The target is an ArsR family transcriptional regulator from the Asgard group.

Target sequence: MFEKLSKEDFKFFLLNSKKEISYIFGILDDREALDVISFLFYEPSNFKTLKAEFTHIDKNKLSSYLSNFWDFGIIEINIHDKYQITKTGKKFFQLTIQLVVESLMSHEITDEKMRKILVQKVGEKELKQFKKERQENKAKGIQLSMIRI

Starting minibinder: SMEERVRSQLEKLISATREFIEEQKRRGVSREMQRAFVQGMKKFALYLVESMGAELPPEEIESYLRRLDEAV

All structures and binding outcomes here were computed, not measured.

## Step 1: Ala16 and Arg27

Changing the binder's alanine 16 to serine and arginine 27 to leucine was strongly disfavored by the calculation. No reliable pose emerged. Ala16 had grazed the target's Phe92 and Leu95, and Arg27 its Glu76 and Thr86. A hydroxyl may have suited those greasy neighbors poorly, or the charge near Glu76 may have been missed.

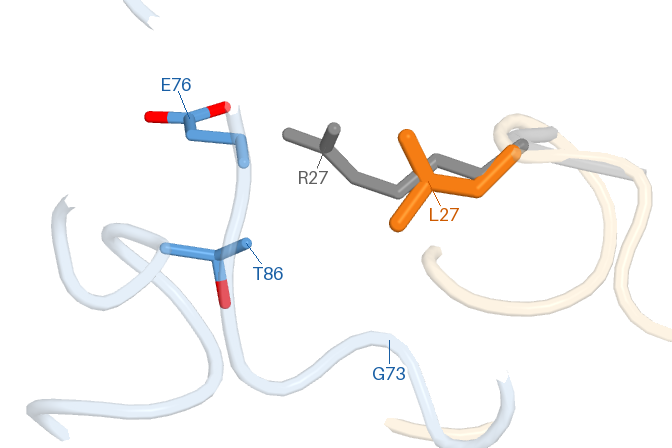
Arginine 27 to leucine, overlaid near the target's Glu76 and Thr86, with the old side chain gray, the new orange and target residues blue. In every panel, a dashed line is a polar contact in that particular model; the text counts only contacts that most of the models share.

## Step 2: Lys42 and Glu50

With lysine 42 changed to glutamate and glutamate 50 to valine, the binder was far less likely to bind, by the model. The original residues had rested against the target's Ile149 and Leu144, respectively. The variant had no dependable placement, leaving the cause unclear.

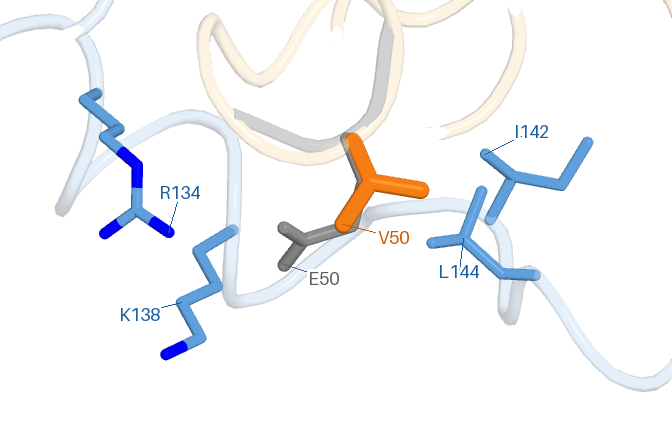
Glutamate 50 to valine, overlaid beside the target's Arg134 and Leu144.

## Step 3: Glu3, Ala16 and Leu46

Glutamate 3 to arginine, alanine 16 to glycine and leucine 46 to lysine were together predicted to be very harmful. The model could not settle on a complex. Leu46 had lain against the target's Ile147 and Ile149, an awkward place for a charge, and glycine may have loosened the binder's first helix.

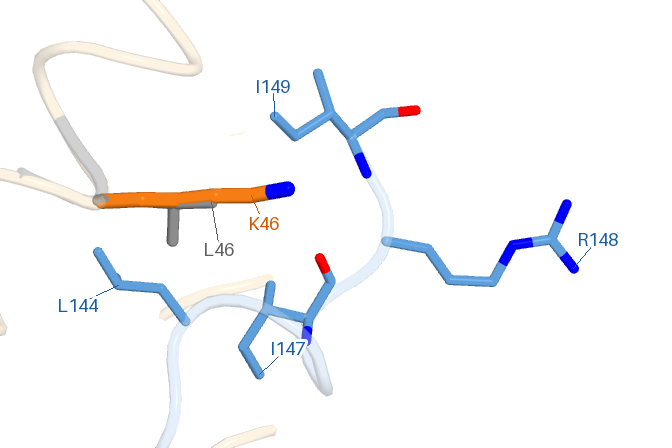
Leucine 46 to lysine, overlaid near the target's Ile147 and Ile149.

## Step 4: Tyr47 and Glu55

Tyrosine 47 to tryptophan, with glutamate 55 to lysine, was favored by the calculation and became the baseline. Tryptophan gave up tyrosine's hydrogen bond to the target's Ser103, but still touched Glu20, Tyr23 and Ser103 and also reached Val100.

In the binder's loop, Glu55 had leaned on the target's Lys140. Lysine added contacts with Asn137 and Ile142 and hydrogen-bonded to the backbone of Lys140 and Gly141. The broader ring or the new bonds could explain the gain.

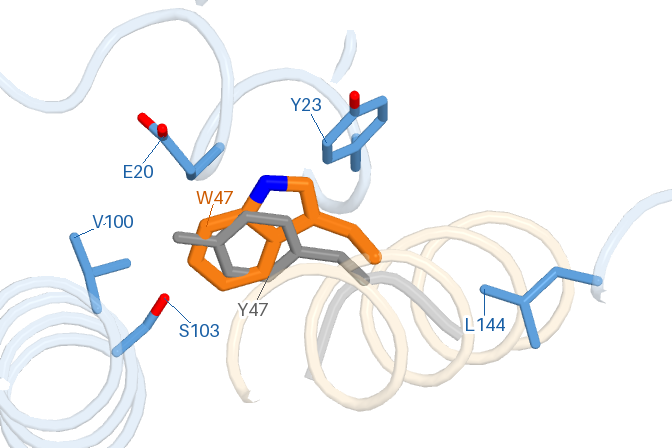
Tyrosine 47 to tryptophan among the target's Glu20, Tyr23, Val100 and Ser103.

## Step 5: Gln39 and Glu50

Glutamine 39 to leucine and glutamate 50 to aspartate were predicted to be harmless but no improvement, so the baseline stayed. Leucine sat more closely against the target's Ile149, and aspartate kept the Leu144 contact. The binder's Ser51 gained hydrogen bonds to the target's His107, while its Arg27 lost a salt bridge to Glu76, perhaps an even trade.

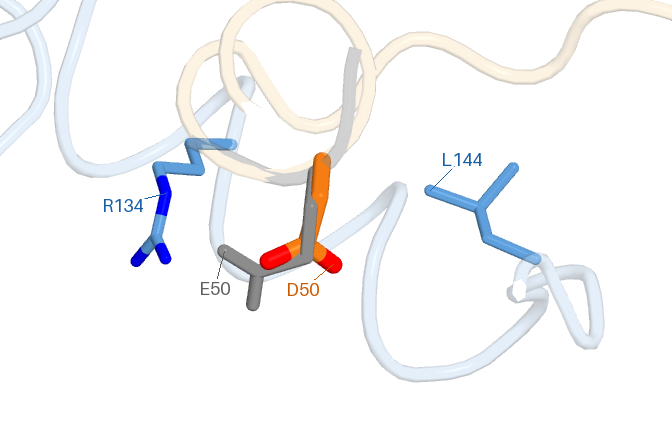
Glutamate 50 to aspartate beside the target's Arg134 and Leu144.

## Step 6: Gly40, Trp47 and Glu50

The calculation heavily disfavored the combination of glycine 40 to phenylalanine, tryptophan 47 to methionine and glutamate 50 to serine. No trustworthy pose resulted. Gly40 had skimmed the target's Tyr23 and Ile24, possibly leaving no room for a ring, and methionine offered less surface than the tryptophan it replaced.

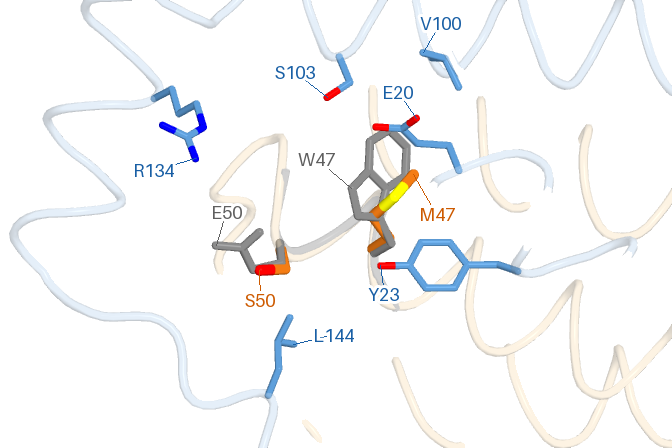
Tryptophan 47 to methionine and glutamate 50 to serine, overlaid near the target's Tyr23, Val100 and Leu144.

## Step 7: Gly53

Glycine 53 to alanine left the binder about as likely to bind, by the model, and was not kept. This loop residue retained its backbone hydrogen bond to the target's Asn137 and newly touched Lys138. The methyl group apparently fitted, though the binder's Phe20 and Phe44 shed some contacts.

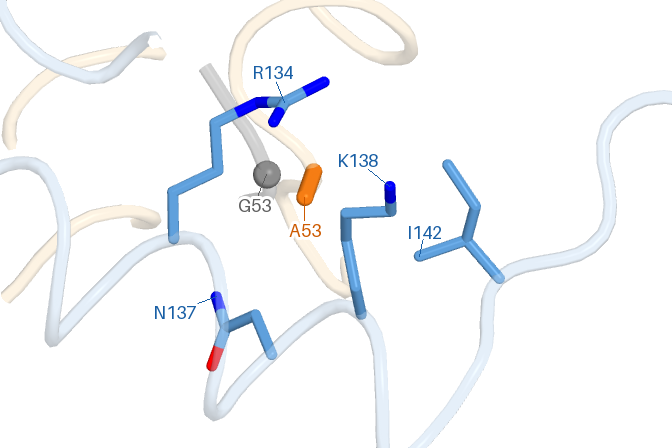
Glycine 53 to alanine near the target's Asn137 and Lys138.

## Step 8: Glu3

Shortening glutamate 3 to aspartate was predicted to be helpful, giving a new baseline. Aspartate preserved a hydrogen bond to the target's Asn137 and added a salt bridge to Lys140, while the binder's Met2 gained contacts with Arg134 and Asn137. The shorter acid may have seated this helix end better, although the bridge was absent from the model of a later baseline.

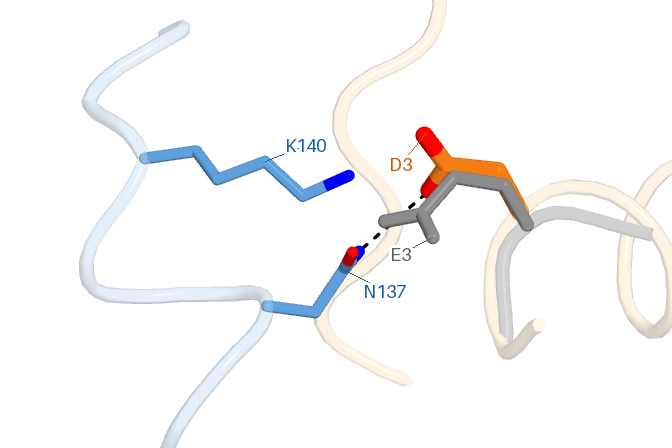
Glutamate 3 to aspartate with the target's Asn137 and Lys140.

## Step 9: Met2, Glu19 and Phe37

Methionine 2 to phenylalanine, glutamate 19 to glutamine and phenylalanine 37 to leucine made the design much less likely to bind, by the model. Its position became uncertain. Glutamine could not reproduce Glu19's salt bridge to the target's Lys91, and leucine may have underfilled the patch of Ile24, Phe25, Phe72 and Phe92 that Phe37 had covered.

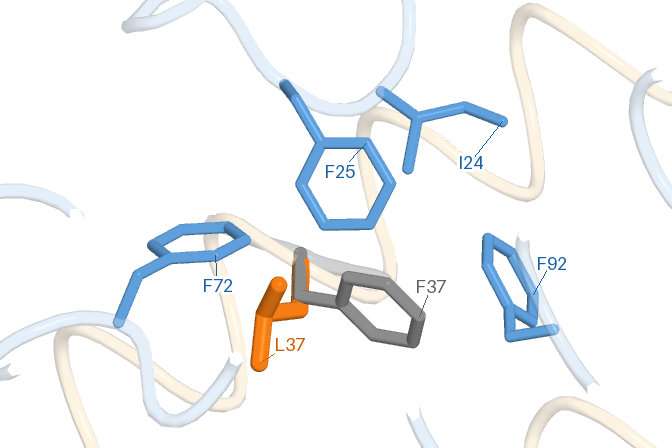
Phenylalanine 37 to leucine, overlaid among the target's Ile24, Phe25, Phe72 and Phe92.

## Step 10: Glu19, Phe20 and Lys42

Glutamate 19 to valine, phenylalanine 20 to tyrosine and lysine 42 to phenylalanine were sharply disfavored by the calculation. There was no credible complex to inspect. The acid facing the target's Lys91 was gone again, and tyrosine's hydroxyl may have crowded the spot where Phe20 met the target's Ile74, Thr88 and Gly89.

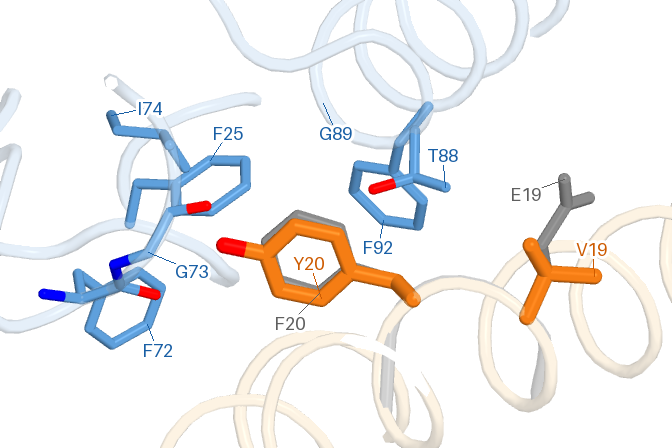
Phenylalanine 20 to tyrosine and glutamate 19 to valine, overlaid near the target's Ile74, Thr88 and Gly89.

## Step 11: Gln9, Gln24 and Lys55

Changing glutamine 9 to isoleucine, glutamine 24 to glutamate and lysine 55 to glutamate was predicted to be severely harmful. The binder found no convincing position. Gln9 had hydrogen-bonded to the target's Glu102, and Gln24 to the backbone of Phe72, and neither replacement side chain could donate such a bond. Glu55 had been tolerated in the starting design, so it seemed an unlikely sole cause.

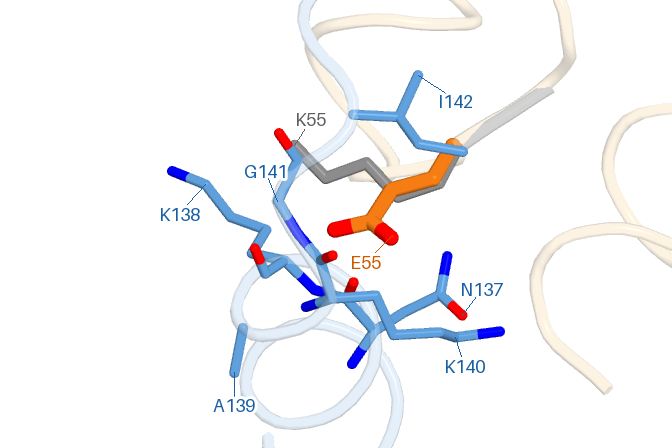
Lysine 55 to glutamate, overlaid along the target's Asn137, Lys138 and Ile142.

## Step 12: Thr17, Met33 and Met41

Threonine 17 to serine, methionine 33 to threonine and methionine 41 to serine made binding more likely, by the model, and all were carried forward. Position 17 still only brushed the target's Phe92. Thr33 kept Phe72 but lost Asp71, and Ser41 retained little of methionine's contact with Ile24 and Phe92.

Meanwhile, the binder's Leu13 gained contact with the target's Phe92, and its Phe20 with Phe72. Smaller side chains may have let these neighbors settle in, though no edit was tested alone.

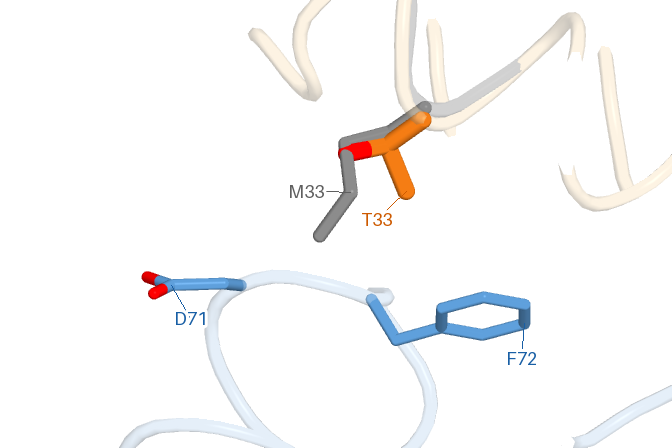
Methionine 33 to threonine beside the target's Asp71 and Phe72.

## Step 13: Thr33 and Lys55

Threonine 33 to tryptophan, paired with lysine 55 to asparagine, was strongly disfavored by the calculation. The pose was unreliable. Tryptophan may have been too bulky beside the target's Phe72, or asparagine too short to follow Lys55 along the target's Asn137 to Ile142 stretch.

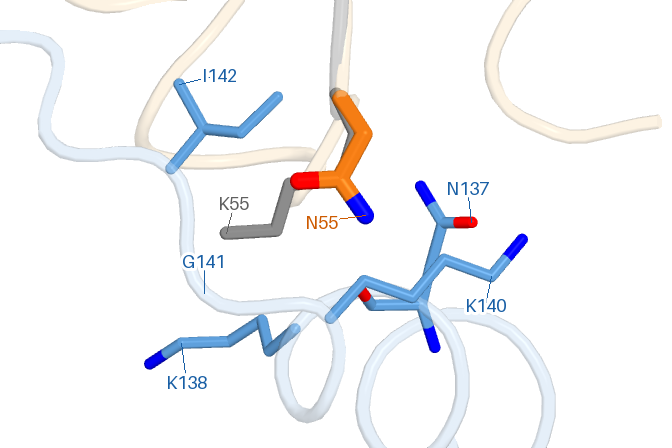
Lysine 55 to asparagine, overlaid near the target's Lys138, Lys140 and Ile142.

## Step 14: Gly40

Glycine 40 to tryptophan was predicted to be very harmful on its own, leaving no well-defined complex. Glycine had lightly touched the target's Tyr23 and Ile24. As with phenylalanine in step 6, the likely explanation was a large ring forced into a tight gap.

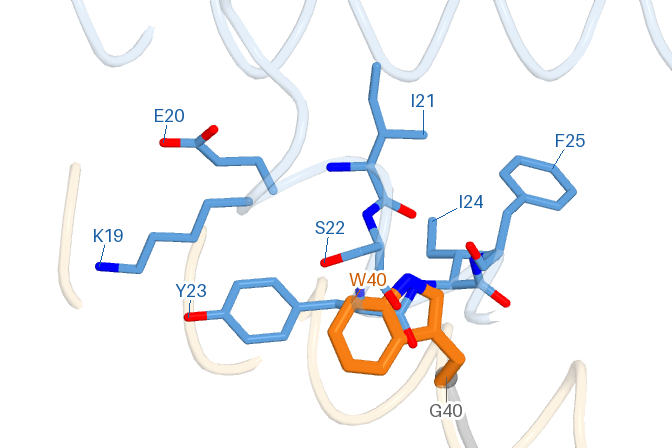
Glycine 40 to tryptophan, overlaid against the target's Tyr23 and Ile24.

## Step 15: Ser51

The calculation disfavored serine 51 to threonine. Threonine kept the backbone hydrogen bond to the target's Arg134 and touched His107, but lost serine's bond to Ser103. Its extra methyl may have turned the hydroxyl away. The binder's Pro58 also lost contact with the target's Ile147.

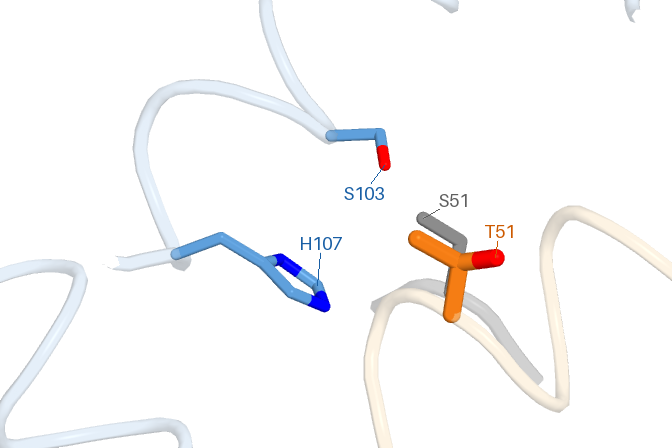
Serine 51 to threonine near the target's Ser103 and His107.

## Step 16: Glu19, Gln24 and Lys55

With glutamate 19 changed to glutamine, glutamine 24 to phenylalanine and lysine 55 to leucine, the design was far less likely to bind, by the model. It could not be placed with confidence. The edits removed side chains that had bonded to the target's Lys91 and to the backbones of Phe72 and Lys138, and any of those losses could have mattered.

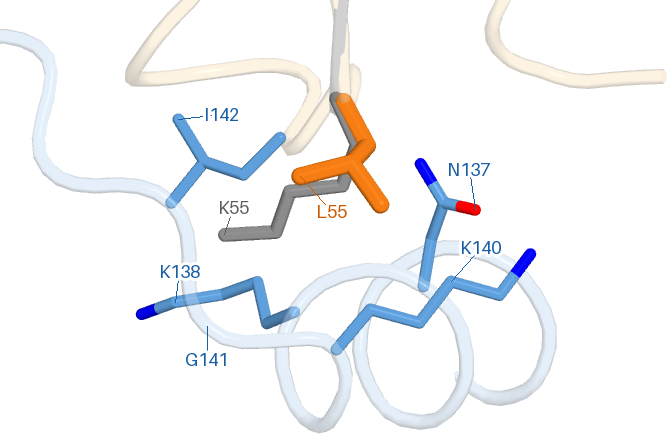
Lysine 55 to leucine, overlaid beside the target's Lys138 and Gly141.

## Step 17: Ser17, Glu23 and Lys55

Serine 17 to glutamine, glutamate 23 to arginine and lysine 55 to leucine were predicted to be highly harmful. The modelled arrangement was again doubtful. Glutamine added bulk near the target's Phe92, arginine reversed the charge beside Thr88, and leucine could not hydrogen-bond to Lys138's backbone. Their effects could not be separated.

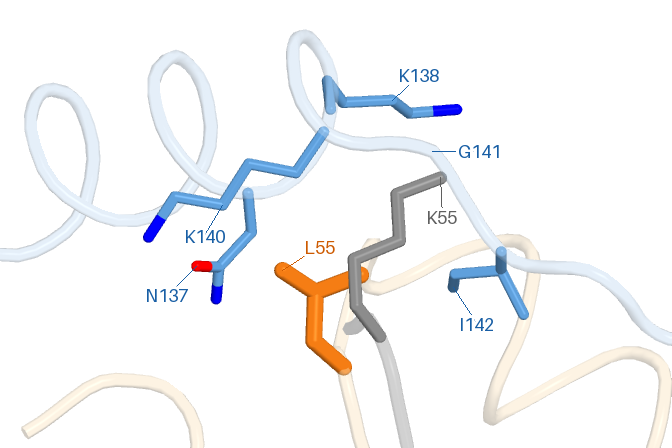
Lysine 55 to leucine near the target's Asn137, Lys140 and Ile142.

## What the predictions favor

The best design came from step 12, carrying Asp3, Ser17, Thr33, Ser41, Trp47 and Lys55. It had a confidently modelled interface and was predicted to be far more likely to bind than the starting design.

Final sequence: SMDERVRSQLEKLISASREFIEEQKRRGVSRETQRAFVQGSKKFALWLVESMGAKLPPEEIESYLRRLDEAV

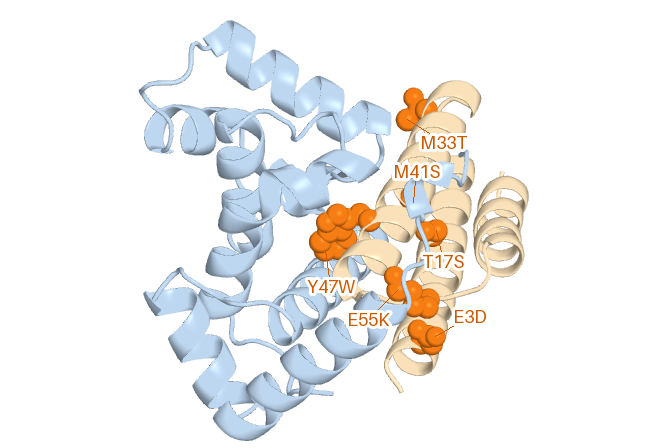
The final complex, with the target pale blue, the binder pale orange and side chains differing from the start as orange spheres.

The predictions favored an aromatic center: the binder's Phe20 against the target's Phe72, Phe37 against Phe25 and Phe92, Phe44 across Ile24, Leu99 and Val100, and Trp47 beside Tyr23 and Val100. Nearby, they favored glycine at binder position 40 and, as a group, small residues at 17, 33 and 41. The binder's Leu46 and Ile61 supplied nonpolar partners for the target's Ile149 and Ile147.

Around that center, the favored design matched polar partners. The binder's Asp3 bonded to the target's Asn137, Gln9 to Glu102, Glu19 to Lys91 and Ser51 to Ser103, while Gln24 and Lys55 reached the target's backbone.

The clearest edits to avoid, each disfavored alone, were tryptophan at 40 and threonine at 51. Shrinking the central aromatics or removing the bonding groups at 9, 19, 24 and 55 also looked risky, though those edits were only modelled in combinations.